# A nanobody against a bacterial SnoaL-like domain-containing protein

Target, the SnoaL-like domain-containing protein: MIIDEVADRFFAAIESGDTDALLALYAPDAVIWHNEDGTEQTVEQNLRVLRWLTRTVADLEYRDVRRIVHDGGFVQQHLLTGTLPDGEDLAIPAGLFVDVADDHIVRINEYVDSAHLRPLLTTRRTNR

Starting nanobody (VHH): QVQLVESGGGLVQPGGSLRLSCAASGFTSYLGNMNWVRQPPGKGLEWVSGIAVIEPVTVYADSVEGRFTIIRDNDKKMVYLQMTSLKTEDTAVYYCAKDDLPGFTENVDEFDHEGQGTQVTVSS

Residues are numbered sequentially along each chain, not by an antibody scheme. All structures and outcomes described here were computed, and none was measured in an experiment.

The site combined an acidic loop (E36, D37), helical surfaces bearing nonpolar residues (V49, W52, L120, L121) and arginines (R48, R118), and a basic tail (R124, R125). The starting binder laid L31 against the loop and L101 and P102 against the nonpolar surface. Its E55 and D112 paired with target R118 and R48, respectively, while its W47, Y60, D62, F104 and E106 held the tail. Each variant was made from the best design so far, called the parent.

## The helical surfaces

The first variant combined T28I, I54F, D100R and P102G, and was far inferior by the score. In the parent, binder P102 had rested on target V49, W52 and L120, while the other three residues only grazed the target. The variant could not be placed reliably, and no single substitution could be blamed.

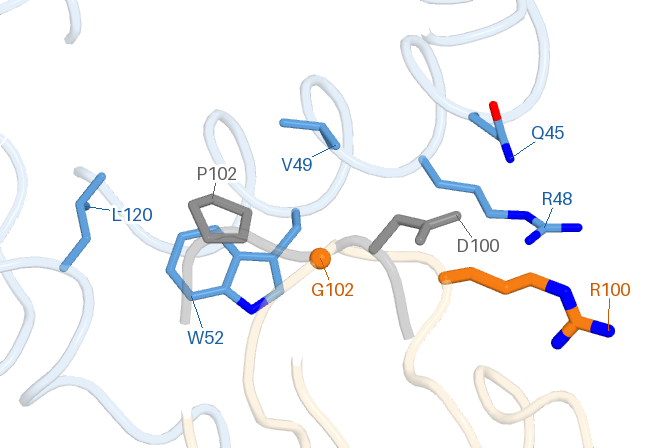
P102G and D100R laid onto the parent's pose near target Q45, R48, V49, W52 and L120, with old side chains gray, new ones orange and target residues blue. Dashes in these pictures mark polar contacts in a single prediction; some don't hold up in repeat predictions, and the text doesn't count them.

D100H with G103W was predicted to be very harmful. Binder D100 had lain at the edge of target Q41, Q45 and V49, and binder G103 beside target W52, L120 and T123. No dependable binding mode emerged, perhaps because the loop could not accommodate larger rings or give up glycine's backbone freedom.

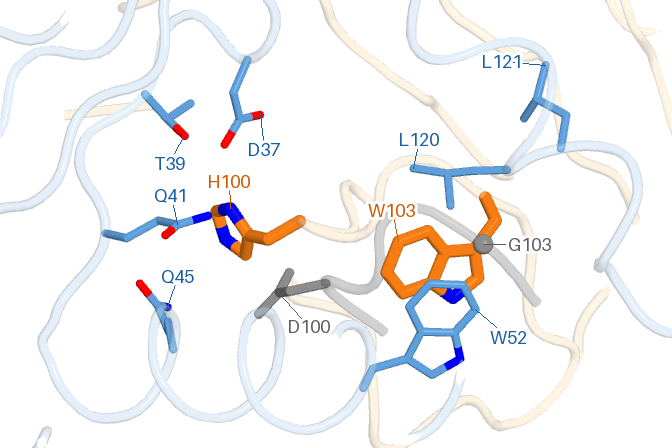
D100H and G103W among target D37, T39, Q41, Q45, W52, L120 and L121.

D112Q was predicted to be harmless, but brought no gain and was not kept. The salt bridge to target R48 gave way to packing on the same arginine, and binder E55 gained packing on target R118. A charge at binder position 112 therefore seemed dispensable.

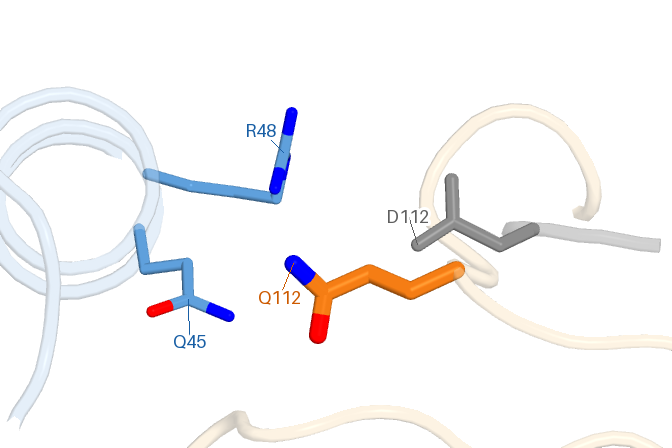
D112Q beside target Q45 and R48.

Together, E55I and V57I were predicted to destabilize the complex severely. Binder E55 had paired with target R118 and leaned on target L121, which binder V57 only brushed. Isoleucine cannot form that salt bridge, a plausible cause, although the variant gave no trustworthy structure to confirm it.

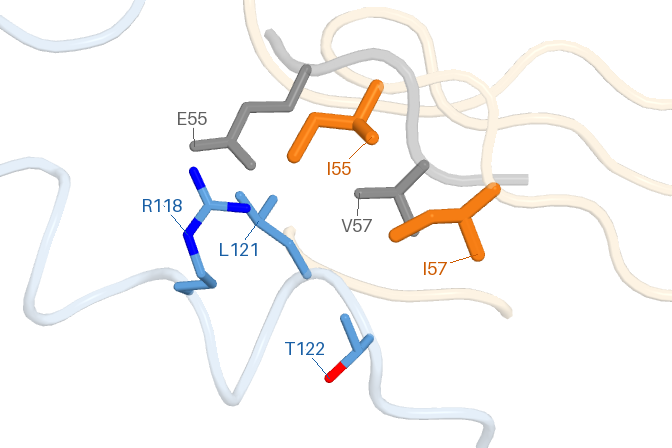
E55I and V57I near target R118, L121 and T122.

## The basic tail and the acidic loop

N107D was superior by the score and was carried forward. The asparagine had made only glancing contact with target N127, whereas the aspartate formed a salt bridge with target R125. Because the two side chains are nearly the same size, the gain probably came from placing negative charge near the arginine-rich tail.

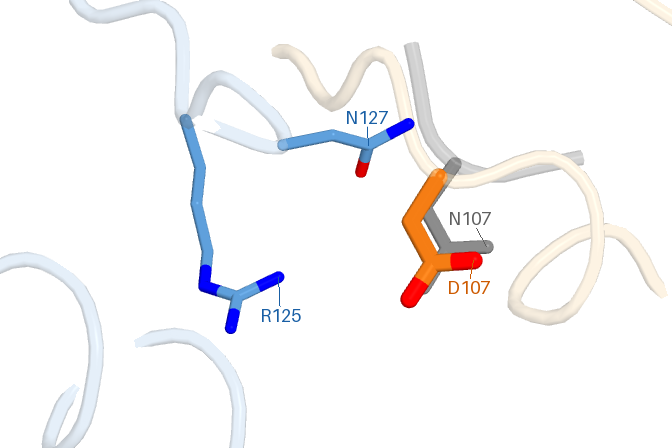
N107D beside target R125 and N127.

The combination of N33S, M34I, V53R and P102G was predicted to stabilize the complex, and became the parent. Binder R53 formed a salt bridge with target D37, where valine had made no lasting contact. Binder G102 exchanged proline's nonpolar packing for a backbone hydrogen bond to target R125. Binder positions 33 and 34 had no consistent partner before or after.

The nanobody also shifted. Its W47, Y60 and D62 released target R124, its T28 engaged target Q41 and Q45, and its Y30 settled on target H34. The new charge pair and a more flexible loop may both have contributed, but their effects were not separated.

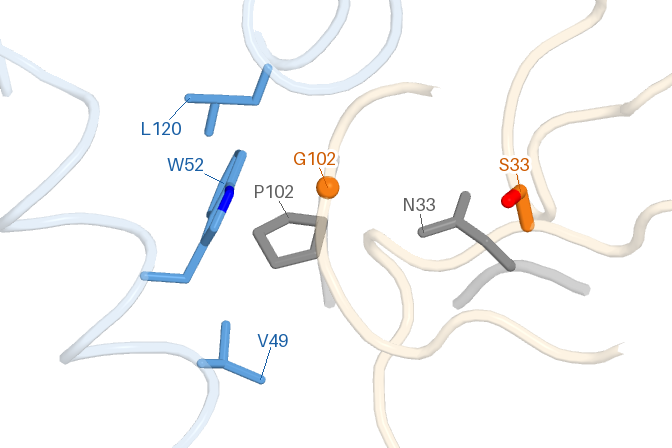
P102G and N33S, shown with target V49, W52 and L120.

## Polar residues around the site

P56D with D100E was predicted to be helpful, and both substitutions were retained. Before and after, binder position 56 only skimmed target R118, and position 100 target R48 and V49. The differences lay elsewhere: binder L31 gained packing on target L117, binder R53 gained packing on target D37, and binder E55 hydrogen-bonded to the backbone of target A115. Binder I54 lost its packing on target E36. The benefit thus appeared to be indirect.

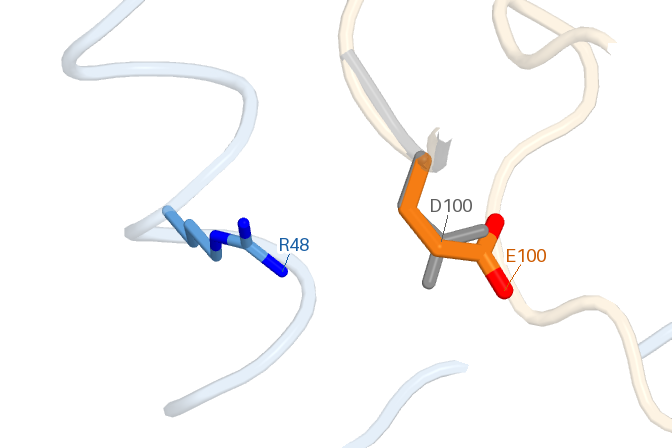
D100E beside target R48.

D112E was level with the parent by the score, so aspartate stayed. Either acid formed the salt bridge to target R48, suggesting that this flexible partner tolerated an extra methylene group. Binder R53 lost its packing on target D37 without evident cost.

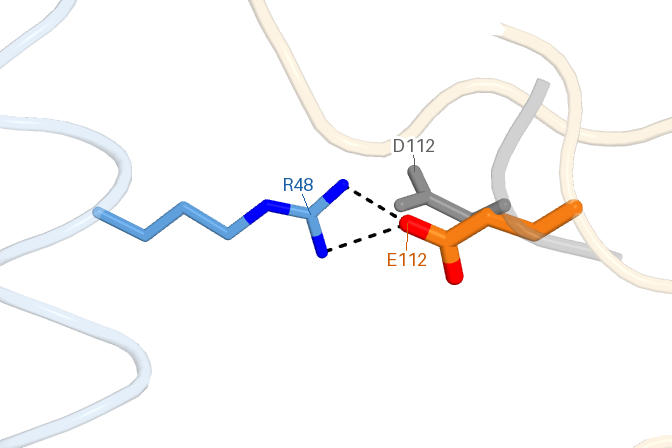
D112E beside target R48.

S29A was predicted to be harmful. Serine had lightly touched target D37, Q41 and V49, and alanine still brushed the first two. Neighboring binder T28, however, lost its backbone hydrogen bond to target Q41 and moved from target Q45 to T39. Binder Y30 and I54 gained contacts with the acidic loop, apparently without making up the loss. The serine hydroxyl may have helped position its own loop.

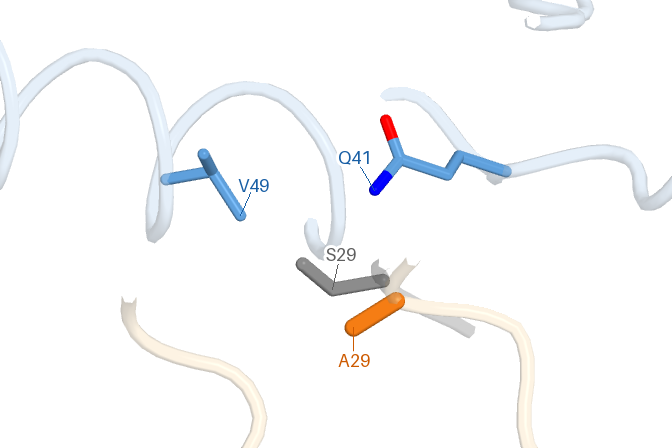
S29A near target Q41 and V49.

E106D made no appreciable difference by the score and was not adopted. The shorter acid lost the salt bridge to target R124 and found no other regular partner, which suggested that this bridge contributed little.

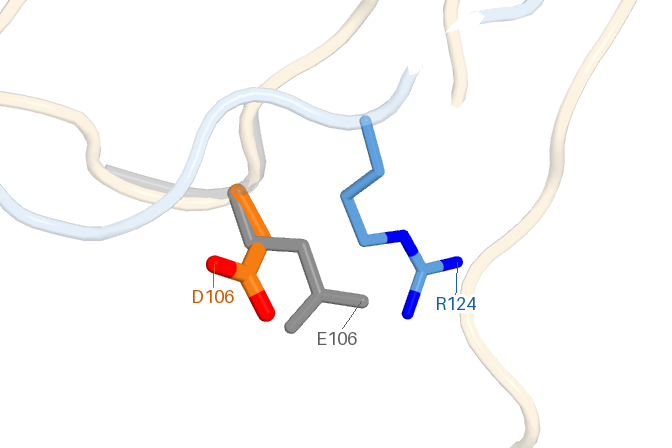
E106D beside target R124.

## The binder's loops and their supports

A variant carrying D56P, E100D, G102P and F111L was inferior by the score. Binder P102 packed on target W52 and L120 and preserved the backbone bond to target R125, while binder D100 gained a salt bridge with target R48. Binder position 56 remained marginal and 111 stayed off the interface. Elsewhere, binder L31 and R53 lost packing on target L120 and D37, and binder E55 lost its bond to target A115. These losses may have outweighed the local gains.

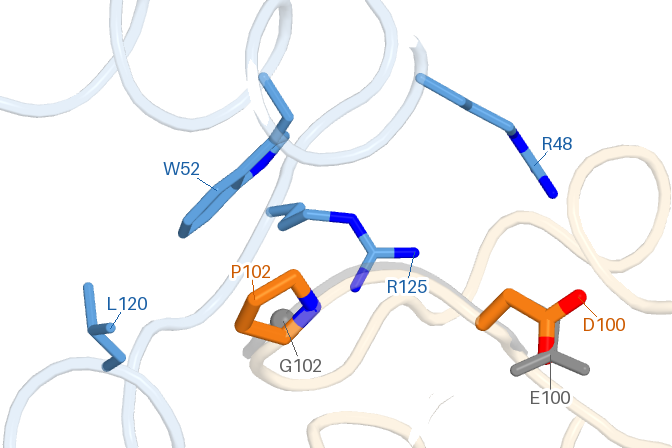
G102P and E100D with target R48, W52, L120 and R125.

Pairing Y30M with L101T was predicted to destabilize the complex. Methionine kept the tyrosine's contacts with target H34, E36 and L117, but not D37. Threonine still lay against target W52 and R125, and replaced leucine's packing on target R48 with a hydrogen bond. That bond may have been poor compensation for the surface covered by an aromatic ring and a larger aliphatic side chain.

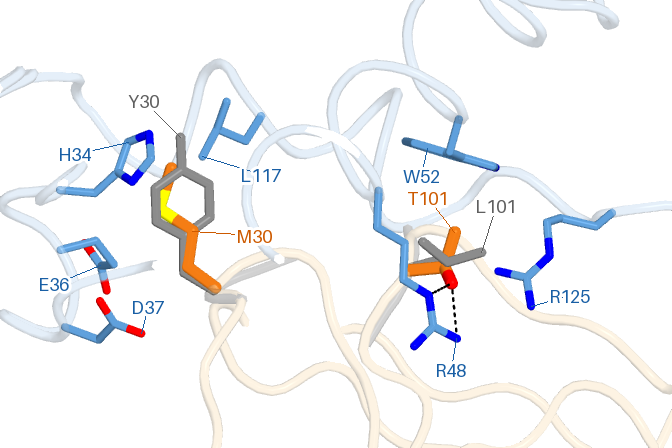
Y30M and L101T among target H34, E36, D37, R48, W52, L117 and R125.

The set S33N, E106D, F111L and D112E was far inferior by the score. Binder E112 kept the bridge to target R48, binder D106 only grazed target R124, and binder positions 33 and 111 still lacked steady partners. The binder moved, gaining contacts through R53 and I54, but its T28 left target Q41 and Q45 and its Y30 left target H34. Since both acid substitutions had been harmless alone, the cause probably lay with S33N, F111L or the combination.

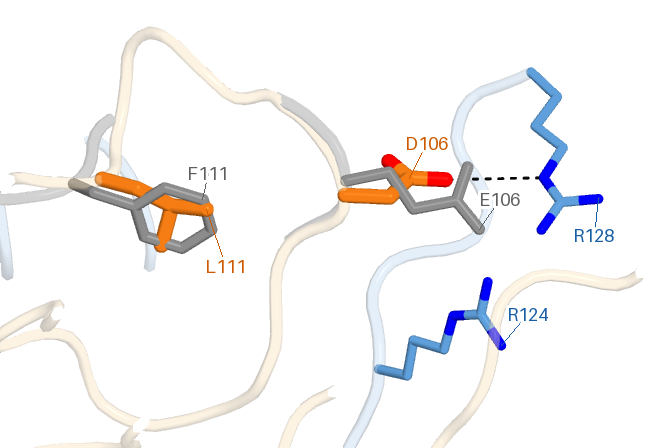
E106D and F111L near target R124 and R128, with the parent laid onto the variant's pose.

I34L, I54T, D56P and F111L were together predicted to be very harmful. Binder I54 had nestled against target S114, L117 and L121, whereas threonine lay against target E36. Binder V57 also came off target L121, and binder E55 lost its bond to target A115. Contacts at the other substituted positions were unchanged, so poorer coverage of the target's leucines was a reasonable, though unisolated, explanation.

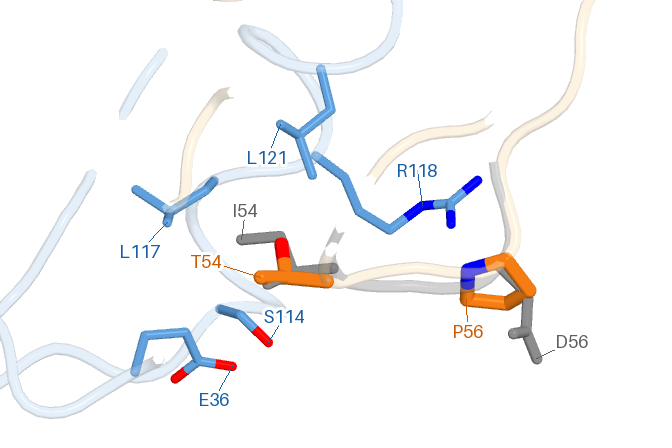
I54T and D56P with target E36, S114, L117, R118 and L121.

With S33T, I34L, E100D and E106D, the design was inferior by the score. Of these positions, only 106 changed its contacts, losing target R124 as it had done harmlessly before. Binder L31 lost target L117 and binder D112 its bridge to target R48, while binder Y30 gained a backbone bond to target D37. The contacts did not single out a cause.

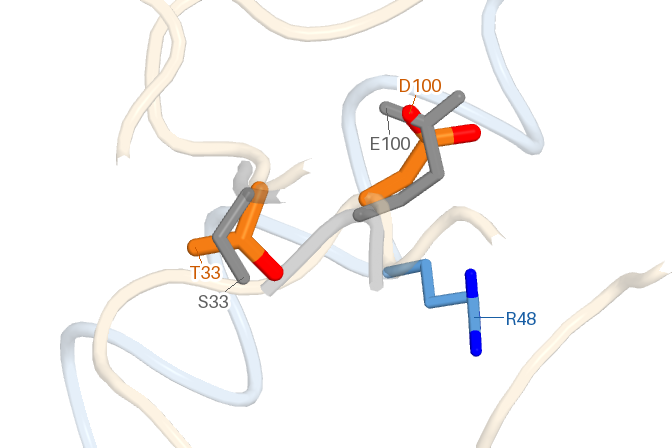
E100D and S33T, shown with target R48.

Introducing T28S, I54N, G102M and T105R was predicted to destabilize the complex greatly, and left no reliable binding geometry. In the parent, binder T28 had engaged target Q41 and Q45, binder I54 had covered target L117 and L121, and binder G102 and T105 had held target R125. A polar amide facing leucines, crowding in the loop and repulsion between arginines were all possible causes.

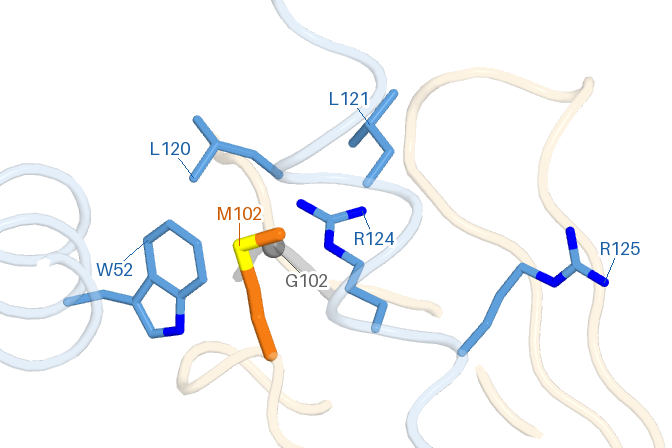
G102M among target W52, L120, L121, R124 and R125.

## The charge pairs at target R118 and D37

E55D was predicted to be harmful. Aspartate preserved the salt bridge to target R118 and the contact with target L121, but lost the hydrogen bonds to target S114 and A115 and the packing on target S114 and R118. Binder L31 and D112 also lost contacts with target L117 and R48. With charge unchanged, glutamate's longer reach appeared to matter.

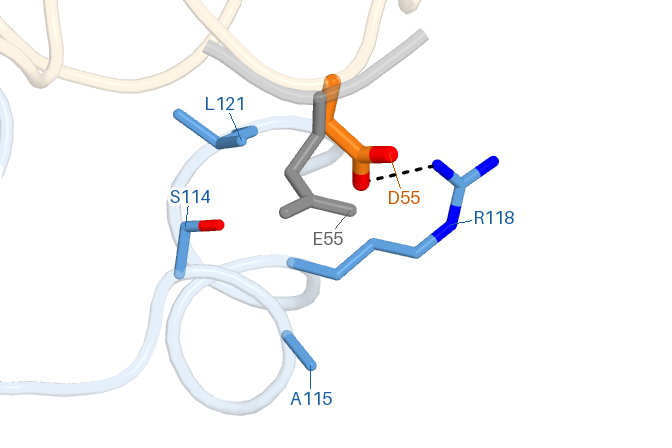
E55D with target S114, A115, R118 and L121.

A variant with S33T, R53W, F111L and D112E was far inferior by the score. Binder R53 had both packed and paired with target D37, which tryptophan scarcely met. Contacts at the other substituted positions were unchanged, but binder T28 slid from target Q41 and Q45 to T39, and binder L31 from target L120 to L121. The lost charge pair probably mattered, although F111L, present only in inferior variants, could have shared responsibility.

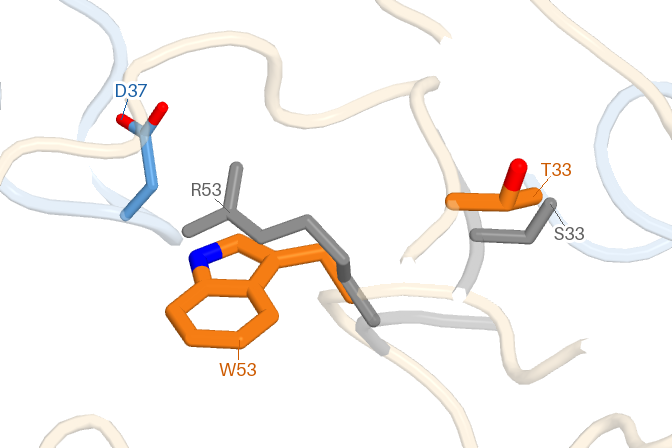
R53W and S33T, shown with target D37.

## The interface as a whole

The best design was the parent established by P56D and D100E, which also carried N33S, M34I, V53R, P102G and N107D. It was far superior to the starting nanobody by the score, and its interface was predicted with confidence.

Final nanobody: QVQLVESGGGLVQPGGSLRLSCAASGFTSYLGSINWVRQPPGKGLEWVSGIARIEDVTVYADSVEGRFTIIRDNDKKMVYLQMTSLKTEDTAVYYCAKDELGGFTEDVDEFDHEGQGTQVTVSS

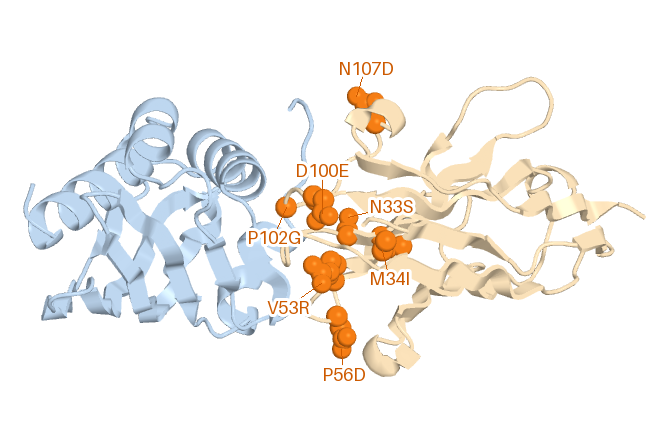
The whole final complex, with the target pale blue, the binder pale orange and side chains that differ from the start as orange spheres.

The predictions favored a binder that matched each region's chemistry. At the acidic loop, this meant arginine at binder position 53, opposite target D37, and an aromatic residue at 30. On the helices, it meant aliphatic side chains at binder positions 31, 54 and 57 over target L117, L120 and L121, and leucine at 101 against target W52. Binder position 55 favored glutamate, long enough to reach target S114 and A115 as well as R118.

Along the basic tail, the favored design used backbone hydrogen bonds from binder residues 102 to 104, surrounded by acids. Binder D99, E106 and E110 paired with target R125, R124 and R128, respectively. Aspartate at binder position 107 was favored when introduced, although its own bridge was absent from the final model. Binder positions 106 and 112 tolerated conservative single substitutions.

The predictions disfavored shortening binder E55 or removing the hydroxyl of binder S29. Less certainly, because the substitutions came in groups, they disfavored polar residues at binder position 54, loss of the charge at 53, bulky side chains at 102 or 103, and replacement of S33, I34 or F111, which may have supported the binder's loops from outside the interface.